# Editing a nanobody against an acyl carrier protein

The target is an acyl carrier protein from Alphaproteobacteria: MNMDTVSERMSRVMAAKMQVAPDRITSSARLDELGATSIDMVETIMALEDEFKVEIPDAAAEKFHTVGDVEAFLSSRERMKRESSETAPGPNLAR

The starting binder is a nanobody of 113 residues: DVQLQASGGGSVQAGGSLRLSCVASQNVARFRLTGWYRQVPGSQRERVALIYRGVPLYAGSVEGRFTISRDNAKNSIYLQMNNLKPEDSAVYYCRAKSSGDYWGQGTQVTVSS

Predicted structure:
Amino acid sequence: MNMDTVSERMSRVMAAKMQVAPDRITSSARLDELGATSIDMVETIMALEDEFKVEIPDAAAEKFHTVGDVEAFLSSRERMKRESSETAPGPNLAR
Amino acid sequence: DVQLQASGGGSVQAGGSLRLSCVASQNVARFRLTGWYRQVPGSQRERVALIYRGVPLYAGSVEGRFTISRDNAKNSIYLQMNNLKPEDSAVYYCRAKSSGDYWGQGTQVTVSS
Repeated sequence: MNMDTVSERMSRVMAAKMQVAPDRITSSARLDELGATSIDMVETIMALEDEFKVEIPDAAAEKFHTVGDVEAFLSSRERMKRESSETAPGPNLAR
Repeated sequence: DVQLQASGGGSVQAGGSLRLSCVASQNVARFRLTGWYRQVPGSQRERVALIYRGVPLYAGSVEGRFTISRDNAKNSIYLQMNNLKPEDSAVYYCRAKSSGDYWGQGTQVTVSS
């Protein structure tokens, strides 16, 4: 099973799709400084969606400026998925 | 289970034109990404031109010379290649991706100087 952290999984996908050394993928690294073109970012976004089984809306992707921005989005979605499966709230249904 | 059939390759002189076609077994509008990639033996497959959510995107080396388009009625994706250069010689592959990721078998383009 994949026991890697969100950061490790994200970095692996980004390194492969952007063709950069993994050690350049640090939280503060700017995406445009990694050499990501629009066409590269589209493929990277789609690969991250496949890896994490999530949808990344265009509005969210437009706010990605650093690797840390991407990591924060993915970490939030992974936390929500875990909370939804473990503590699914039972709202009082309409009468 | 999506099938992609690429065609339209051939040999041309530098400065010439070719039009590649890719016919899908399903409606091409359903895919979030459709497009063309190319590969020279011994190198990694590179991005050429993509349509992502209806927006065409191009590699810098082909922008202004190549045009990607779709014809949903014919389930087809096209790449019009103008002002061809010897460095454009490659096998060109079409791709269609949504949750599934499908590739054509490729069509050879050879540009002589």

The site is mostly helical, with a hydrophobic patch of target residues I39, V42 and M46 among the acidic D40, E43, E49, D50 and D58. The nanobody covers the patch with L33, L50, Y52 and L57, and meets the acids with R32, R47, R53, R95 and K97. Numbering is sequential along each chain and follows no antibody scheme.

All structures and binding effects here are computed estimates that experiments would have to confirm. Each round edits the best design so far, the incumbent.

## Round 1

How would Y52F + R95D change the binder's engagement with the target? It weakens predicted engagement. In the incumbent, Y52 rests on target V42 and M46, and R95 forms a salt bridge with target E43. The variant cannot be placed reliably, but setting an aspartate opposite a glutamate seems likelier to hurt than removing a hydroxyl.

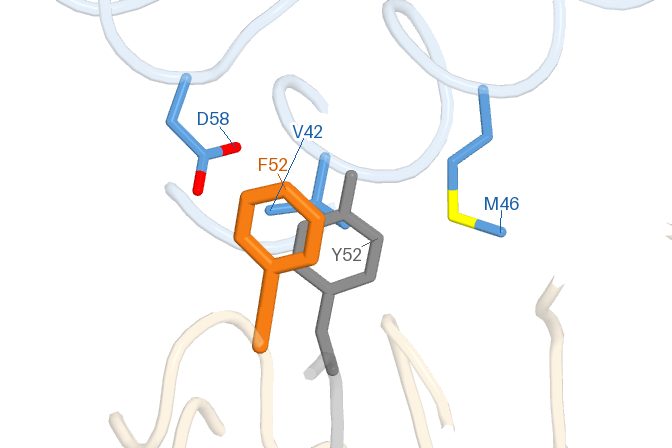
Y52F is shown near target V42, M46 and D58, with the old side chain gray, the new one orange and target residues blue. Each close-up shows one of several predicted models, with close polar atoms joined by dashes; the description keeps to bonds found in a majority of the models.

## Round 2

Does R32H + L50Y + R53H make a better, worse or equivalent binder? A far worse one, by prediction, with no dependable pose. Histidine is mostly uncharged, so it probably sacrifices the salt bridges from binder R32 and R53 to target E49 and D58. Tyrosine may also crowd the spot where L50 meets target I39.

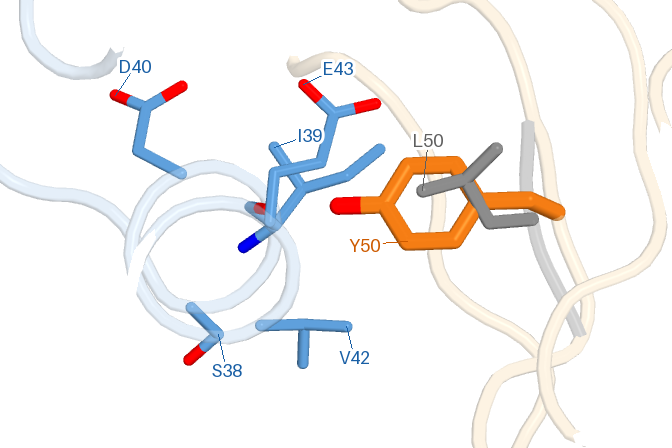
L50Y is overlaid on the earlier pose beside target I39, V42 and E43.

## Round 3

Can you tell me whether R32Y + L50Y improves affinity? No, predicted affinity drops, and the binding geometry becomes uncertain. Keeping binder R53 is not enough here. Losing the charge that pairs with target E49, adding a ring against target I39, or both could be responsible.

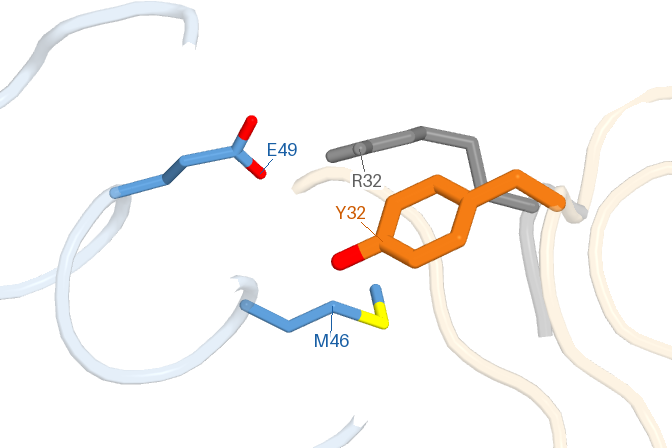
R32Y is overlaid on the earlier pose near target M46 and E49.

## Round 4

Will V55T + G100R let the binder engage the target more strongly? No, about as strongly, the prediction says. Neither position 55 in CDR2 nor position 100 in CDR3 touches the target consistently, before or after. Extra positive charge apparently offers little without a partner, and the starting design remains the incumbent.

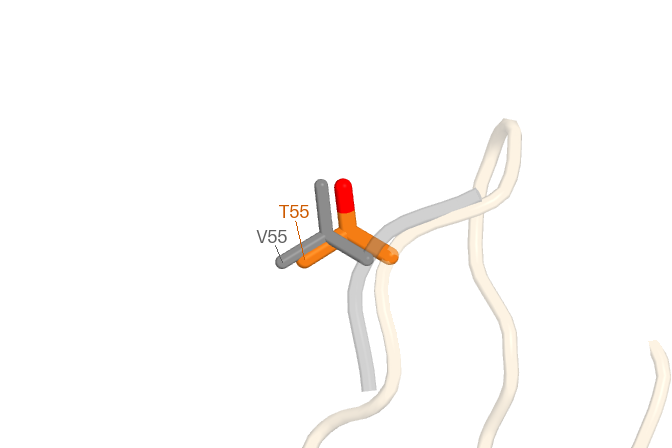
V55T is shown with no target residue close enough to draw.

## Round 5

Does V28I + L33M raise, lower or preserve binding? It raises predicted binding, and both CDR1 edits are carried forward. Residue 28 makes no lasting contact in either form, while residue 33 lies against target M46 in both. Flexible methionine may fit that surface better than branched leucine, though the unchanged contacts cannot tell us which edit helps.

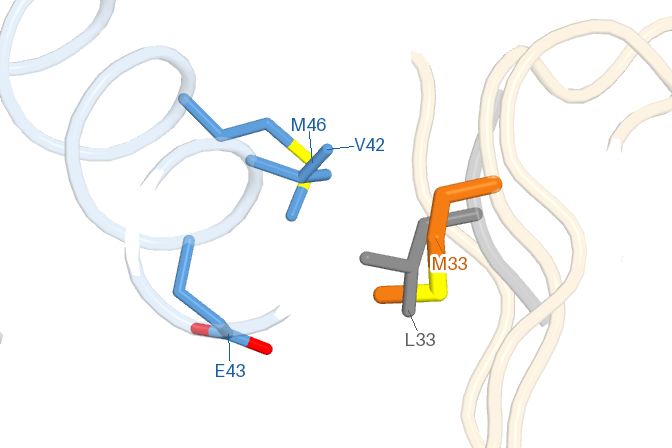
L33M is shown with target V42, E43 and M46.

## Round 6

Is M33E + Y52H + R53Y neutral for binding? No, it is predicted to be highly detrimental, and no reliable pose emerges. Binder M33 and Y52 both cover target M46, a poor neighbour for charged or polar replacements. Tyrosine also cannot reproduce the salt bridges that the incumbent's R53 makes with target E55 and D58.

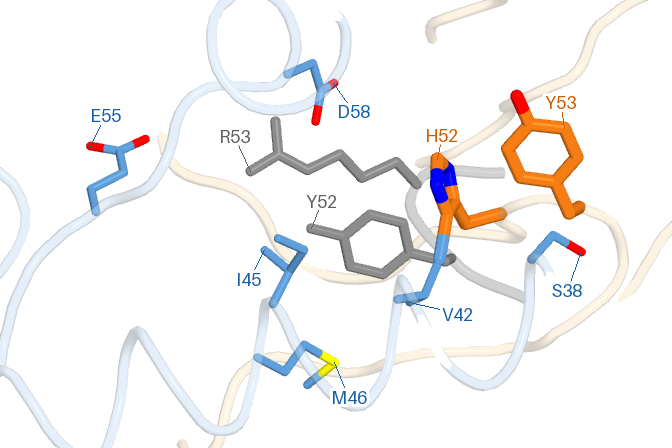
Y52H + R53Y is shown with target V42, M46, E55 and D58.

## Round 7

How would L50W + Y58F change engagement? It greatly weakens modelled engagement, leaving the binder's placement unclear. In CDR2, L50 nestles against target I39 and V42, whereas Y58 only grazes that I39. The likelier culprit is tryptophan, which may be too bulky for the space leucine fills.

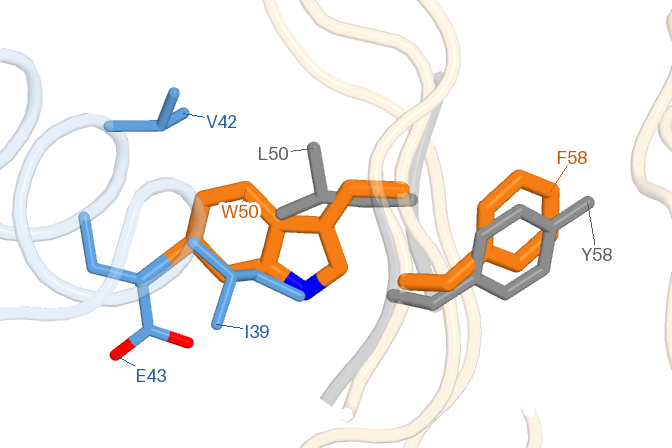
L50W + Y58F appears beside target I39, V42 and E43.

## Round 8

Is the binder better, worse or equivalent with R32K + S98D? Better, by prediction, and this becomes the incumbent. Lysine keeps the salt bridge to target E49, residue 98 in CDR3 has no regular partner before or after, and binder R47 loses its bridge to target E43. These contacts do not explain the gain.

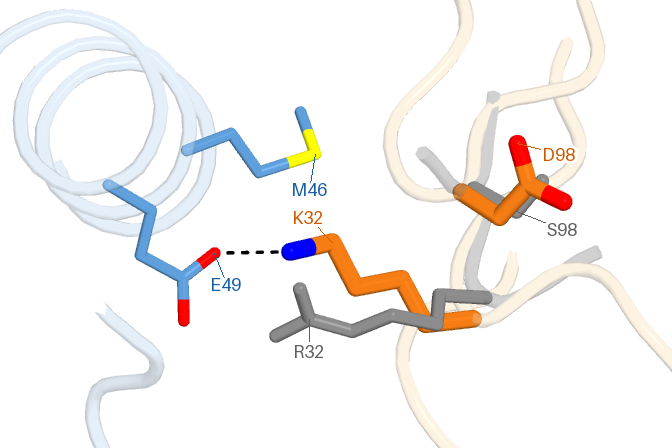
R32K + S98D is drawn with target M46 and E49.

## Round 9

Would you say L50M + R53Y + R95D improves affinity? No, computed affinity drops sharply. M50 extends its packing to target M46, but Y53 gives up the bridges to target E55 and D58 and a backbone hydrogen bond to target I56. Binder D95 and Y37 both lose hold of target E43. Binder R47 regains its bridge there but releases the backbone of target K17. The lost polar contacts seem to outweigh any added packing.

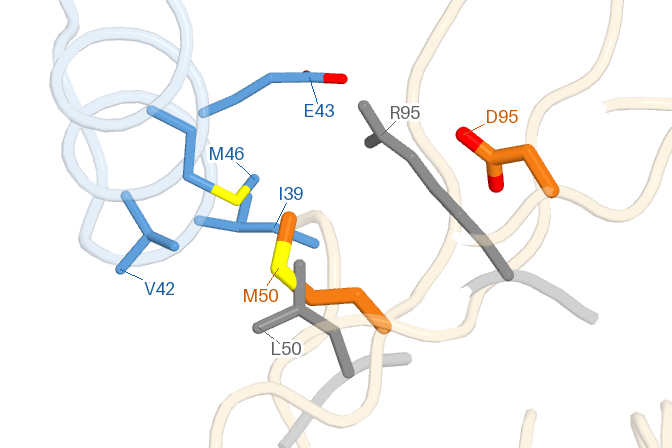
L50M + R95D is shown with target I39, V42, E43 and M46.

## Round 10

Will Y52W + R53H make the binder hold on more strongly? No, less strongly in the model. Tryptophan keeps target V42 but trades M46 for I45, and binder L57 slips off target V42. Histidine still touches target D58, without arginine's salt bridges or backbone hydrogen bond. Either the shifted packing or the missing charge could account for the decline.

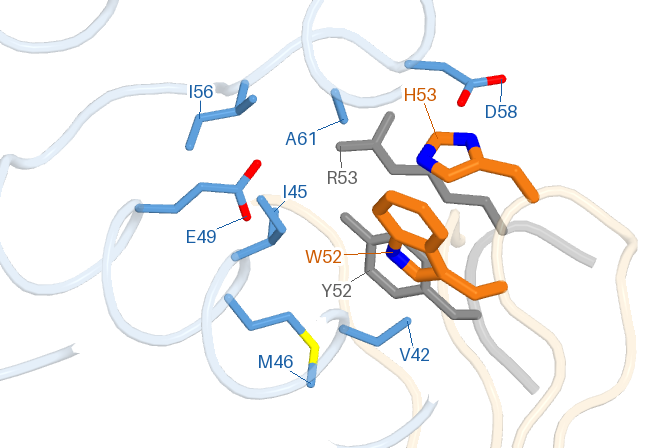
Y52W + R53H appears with target V42, I45, M46 and D58.

## Round 11

Does Y52F + R95L + K97R raise, lower or preserve binding? It lowers predicted binding severely, with no trustworthy pose. Leucine cannot pair with target E43 as R95 does, which is a plausible cause. The milder edits may contribute, since Y52 and K97 both lean on target M46, and K97 bridges to target D50.

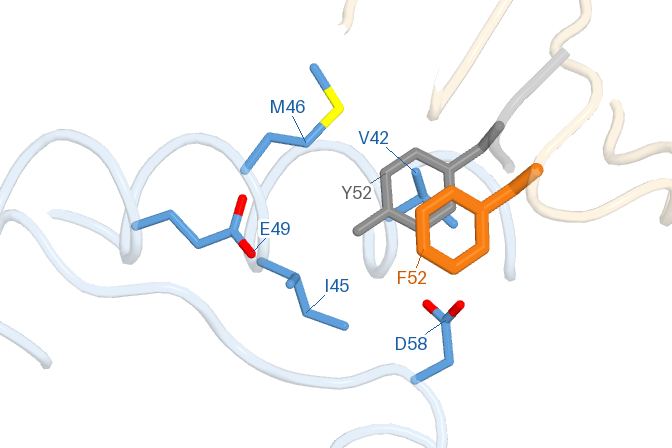
Y52F is drawn near target V42, I45 and M46.

## Round 12

Is L50I + R53K + L57R a neutral change? No, it is predicted to be beneficial, and all three CDR2 edits join the incumbent. I50 still covers target I39 and V42. K53 keeps the bridge to target D58 while letting go of E55 and I56, and R57 lies on target S38 and V42 but leaves I39. Elsewhere, binder K32 reaches target M46 and binder R47 recovers its bridge to target E43, so the benefit may come from a small resettling of the interface.

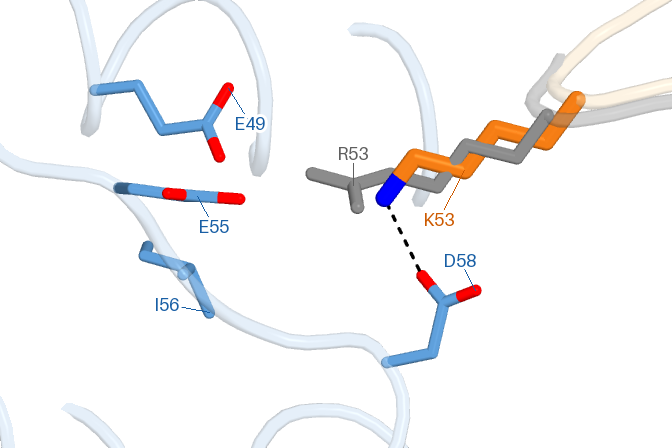
R53K is shown with target E49, E55, I56 and D58.

## Round 13

What would Y52R + R57Y + Y58F do to engagement? It weakens it, by prediction. R52 keeps tyrosine's packing partners and adds a bridge to target D58, Y57 picks up target I39, and F58 stays marginal. Binder K32 does lose target M46, but the contacts explain little. Perhaps holding a charge against the hydrophobic patch costs more than the bridge returns.

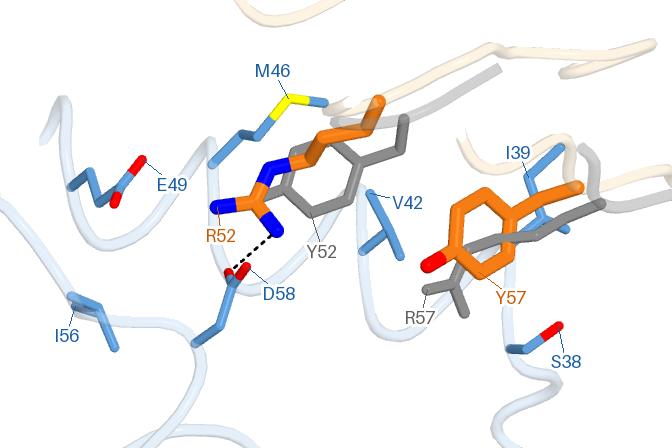
Y52R + R57Y appears with target I39, V42, M46 and D58.

## Round 14

How do you rate I50M + Y58V: better, worse or equivalent? Equivalent in predicted binding, so the incumbent stays. Methionine keeps target I39 and V42 and adds E43, while binder R57 gains target I39. Valine, like tyrosine, merely brushes that I39. More contact need not mean a better design.

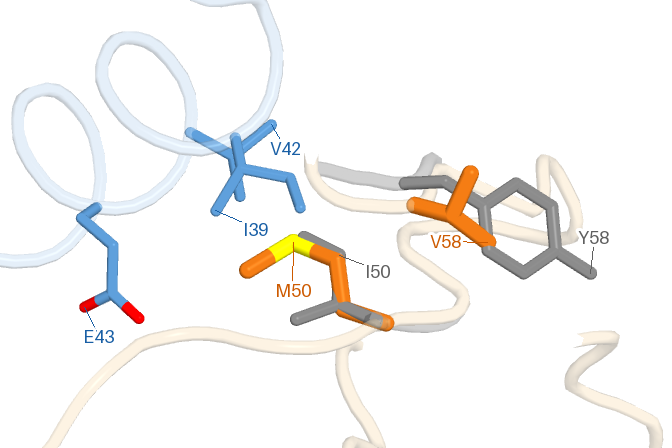
I50M + Y58V is shown beside target I39, V42 and E43.

## Round 15

Can you tell me whether K32R + Y52T + Y58R improves affinity? No, expected affinity falls steeply, and the pose is unresolved. Arginine at binder position 32 pairs with target E49 in earlier designs, so suspicion falls more on threonine, probably too short to cover target V42 and M46 as Y52 does. A new charge near target I39 may also matter.

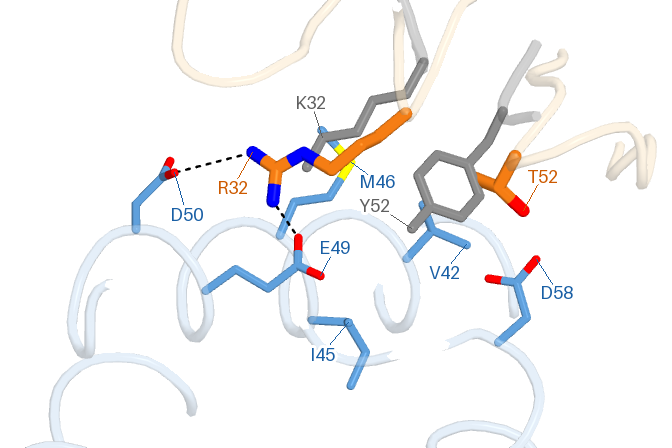
K32R + Y52T is drawn with target V42, M46 and E49.

## Round 16

Will I50Q + Y58L let the binder engage more strongly? No, about as strongly by prediction, and neither edit is kept. Glutamine, polar but slender, still lies against target I39 and V42, and residue 58 remains peripheral. Binder R57 gains target I39 as binder R47 loses its bridge to target E43. Shape may matter more than strict hydrophobicity at position 50.

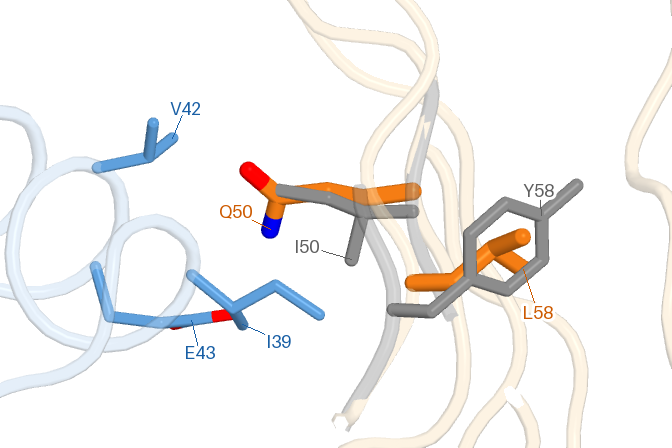
I50Q + Y58L appears near target I39, V42 and E43.

## Round 17

Does Y52W + K53F + R95K raise, lower or preserve binding? It lowers computed binding greatly, leaving no convincing pose. Phenylalanine removes the charge facing target D58, tryptophan adds bulk over target V42 and M46, and lysine may not reach target E43 as arginine does. Their effects cannot be separated here.

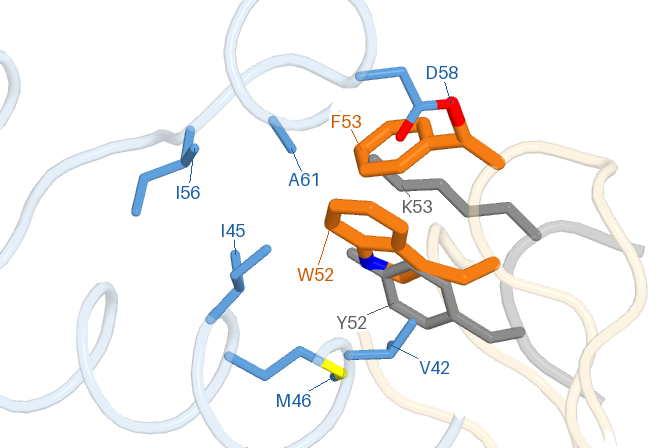
Y52W + K53F is shown with target V42, M46 and D58.

## Round 18

Is Y58F + R95I + K97T neutral as far as binding goes? No, it is predicted to be very detrimental, and the variant has no settled placement. Because residue 58 hardly meets the target, the likely cause is removal of the CDR3 charges that pair with target E43 and D50.

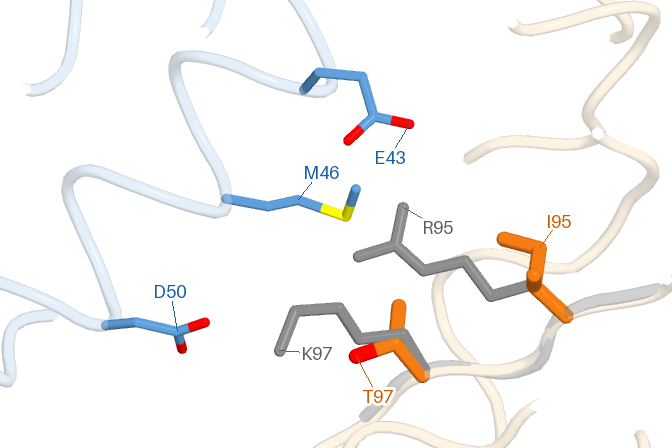
R95I + K97T is overlaid on the earlier pose with target E43, M46 and D50.

## What this target wants

The best design overall comes from round 12: DVQLQASGGGSVQAGGSLRLSCVASQNIARFKMTGWYRQVPGSQRERVAIIYKGVPRYAGSVEGRFTISRDNAKNSIYLQMNNLKPEDSAVYYCRAKDSGDYWGQGTQVTVSS

It carries V28I + R32K + L33M + L50I + R53K + L57R + S98D. It is predicted to bind far better than the start, through a confidently modelled interface.

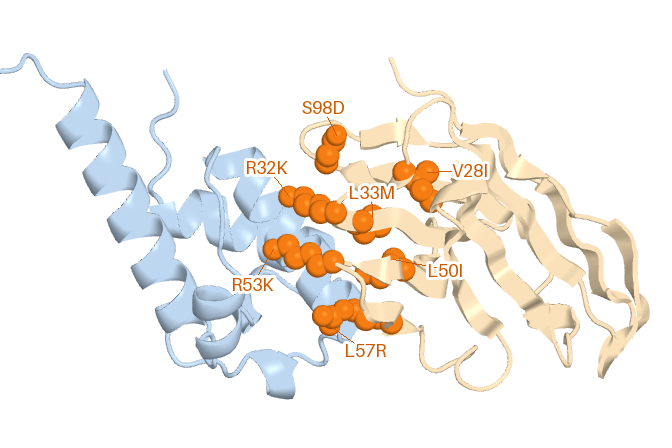
The final complex shows the target in pale blue and the binder in pale orange, with side chains that differ from the start as orange spheres.

The predictions favor a snug cover for the hydrophobic patch, surrounded by positive charges that each have an acidic partner. On the binder, that means methionine at 33 against target M46, tyrosine at 52 over target V42 and M46, and a medium-sized, nonaromatic side chain at 50 against target I39 and V42.

Around this core, they favor binder K32, K53, R95 and K97 facing target E49, D58, E43 and D50, respectively. Binder R57 contributes packing on target S38 and V42. The framework also takes part, though it is never edited: R47 bridges to target D40 and E43, and Y37 hydrogen-bonds to that same E43. Binder position 58 is peripheral and appears to tolerate valine or leucine.

The predictions disfavor designs with a large ring at 50, a replacement for Y52, a loss of positive charge at 32, 53 or 97, or a replacement for R95. Every edit is tested alongside others, so these preferences are inferred from recurring patterns, and none is established for a single residue alone.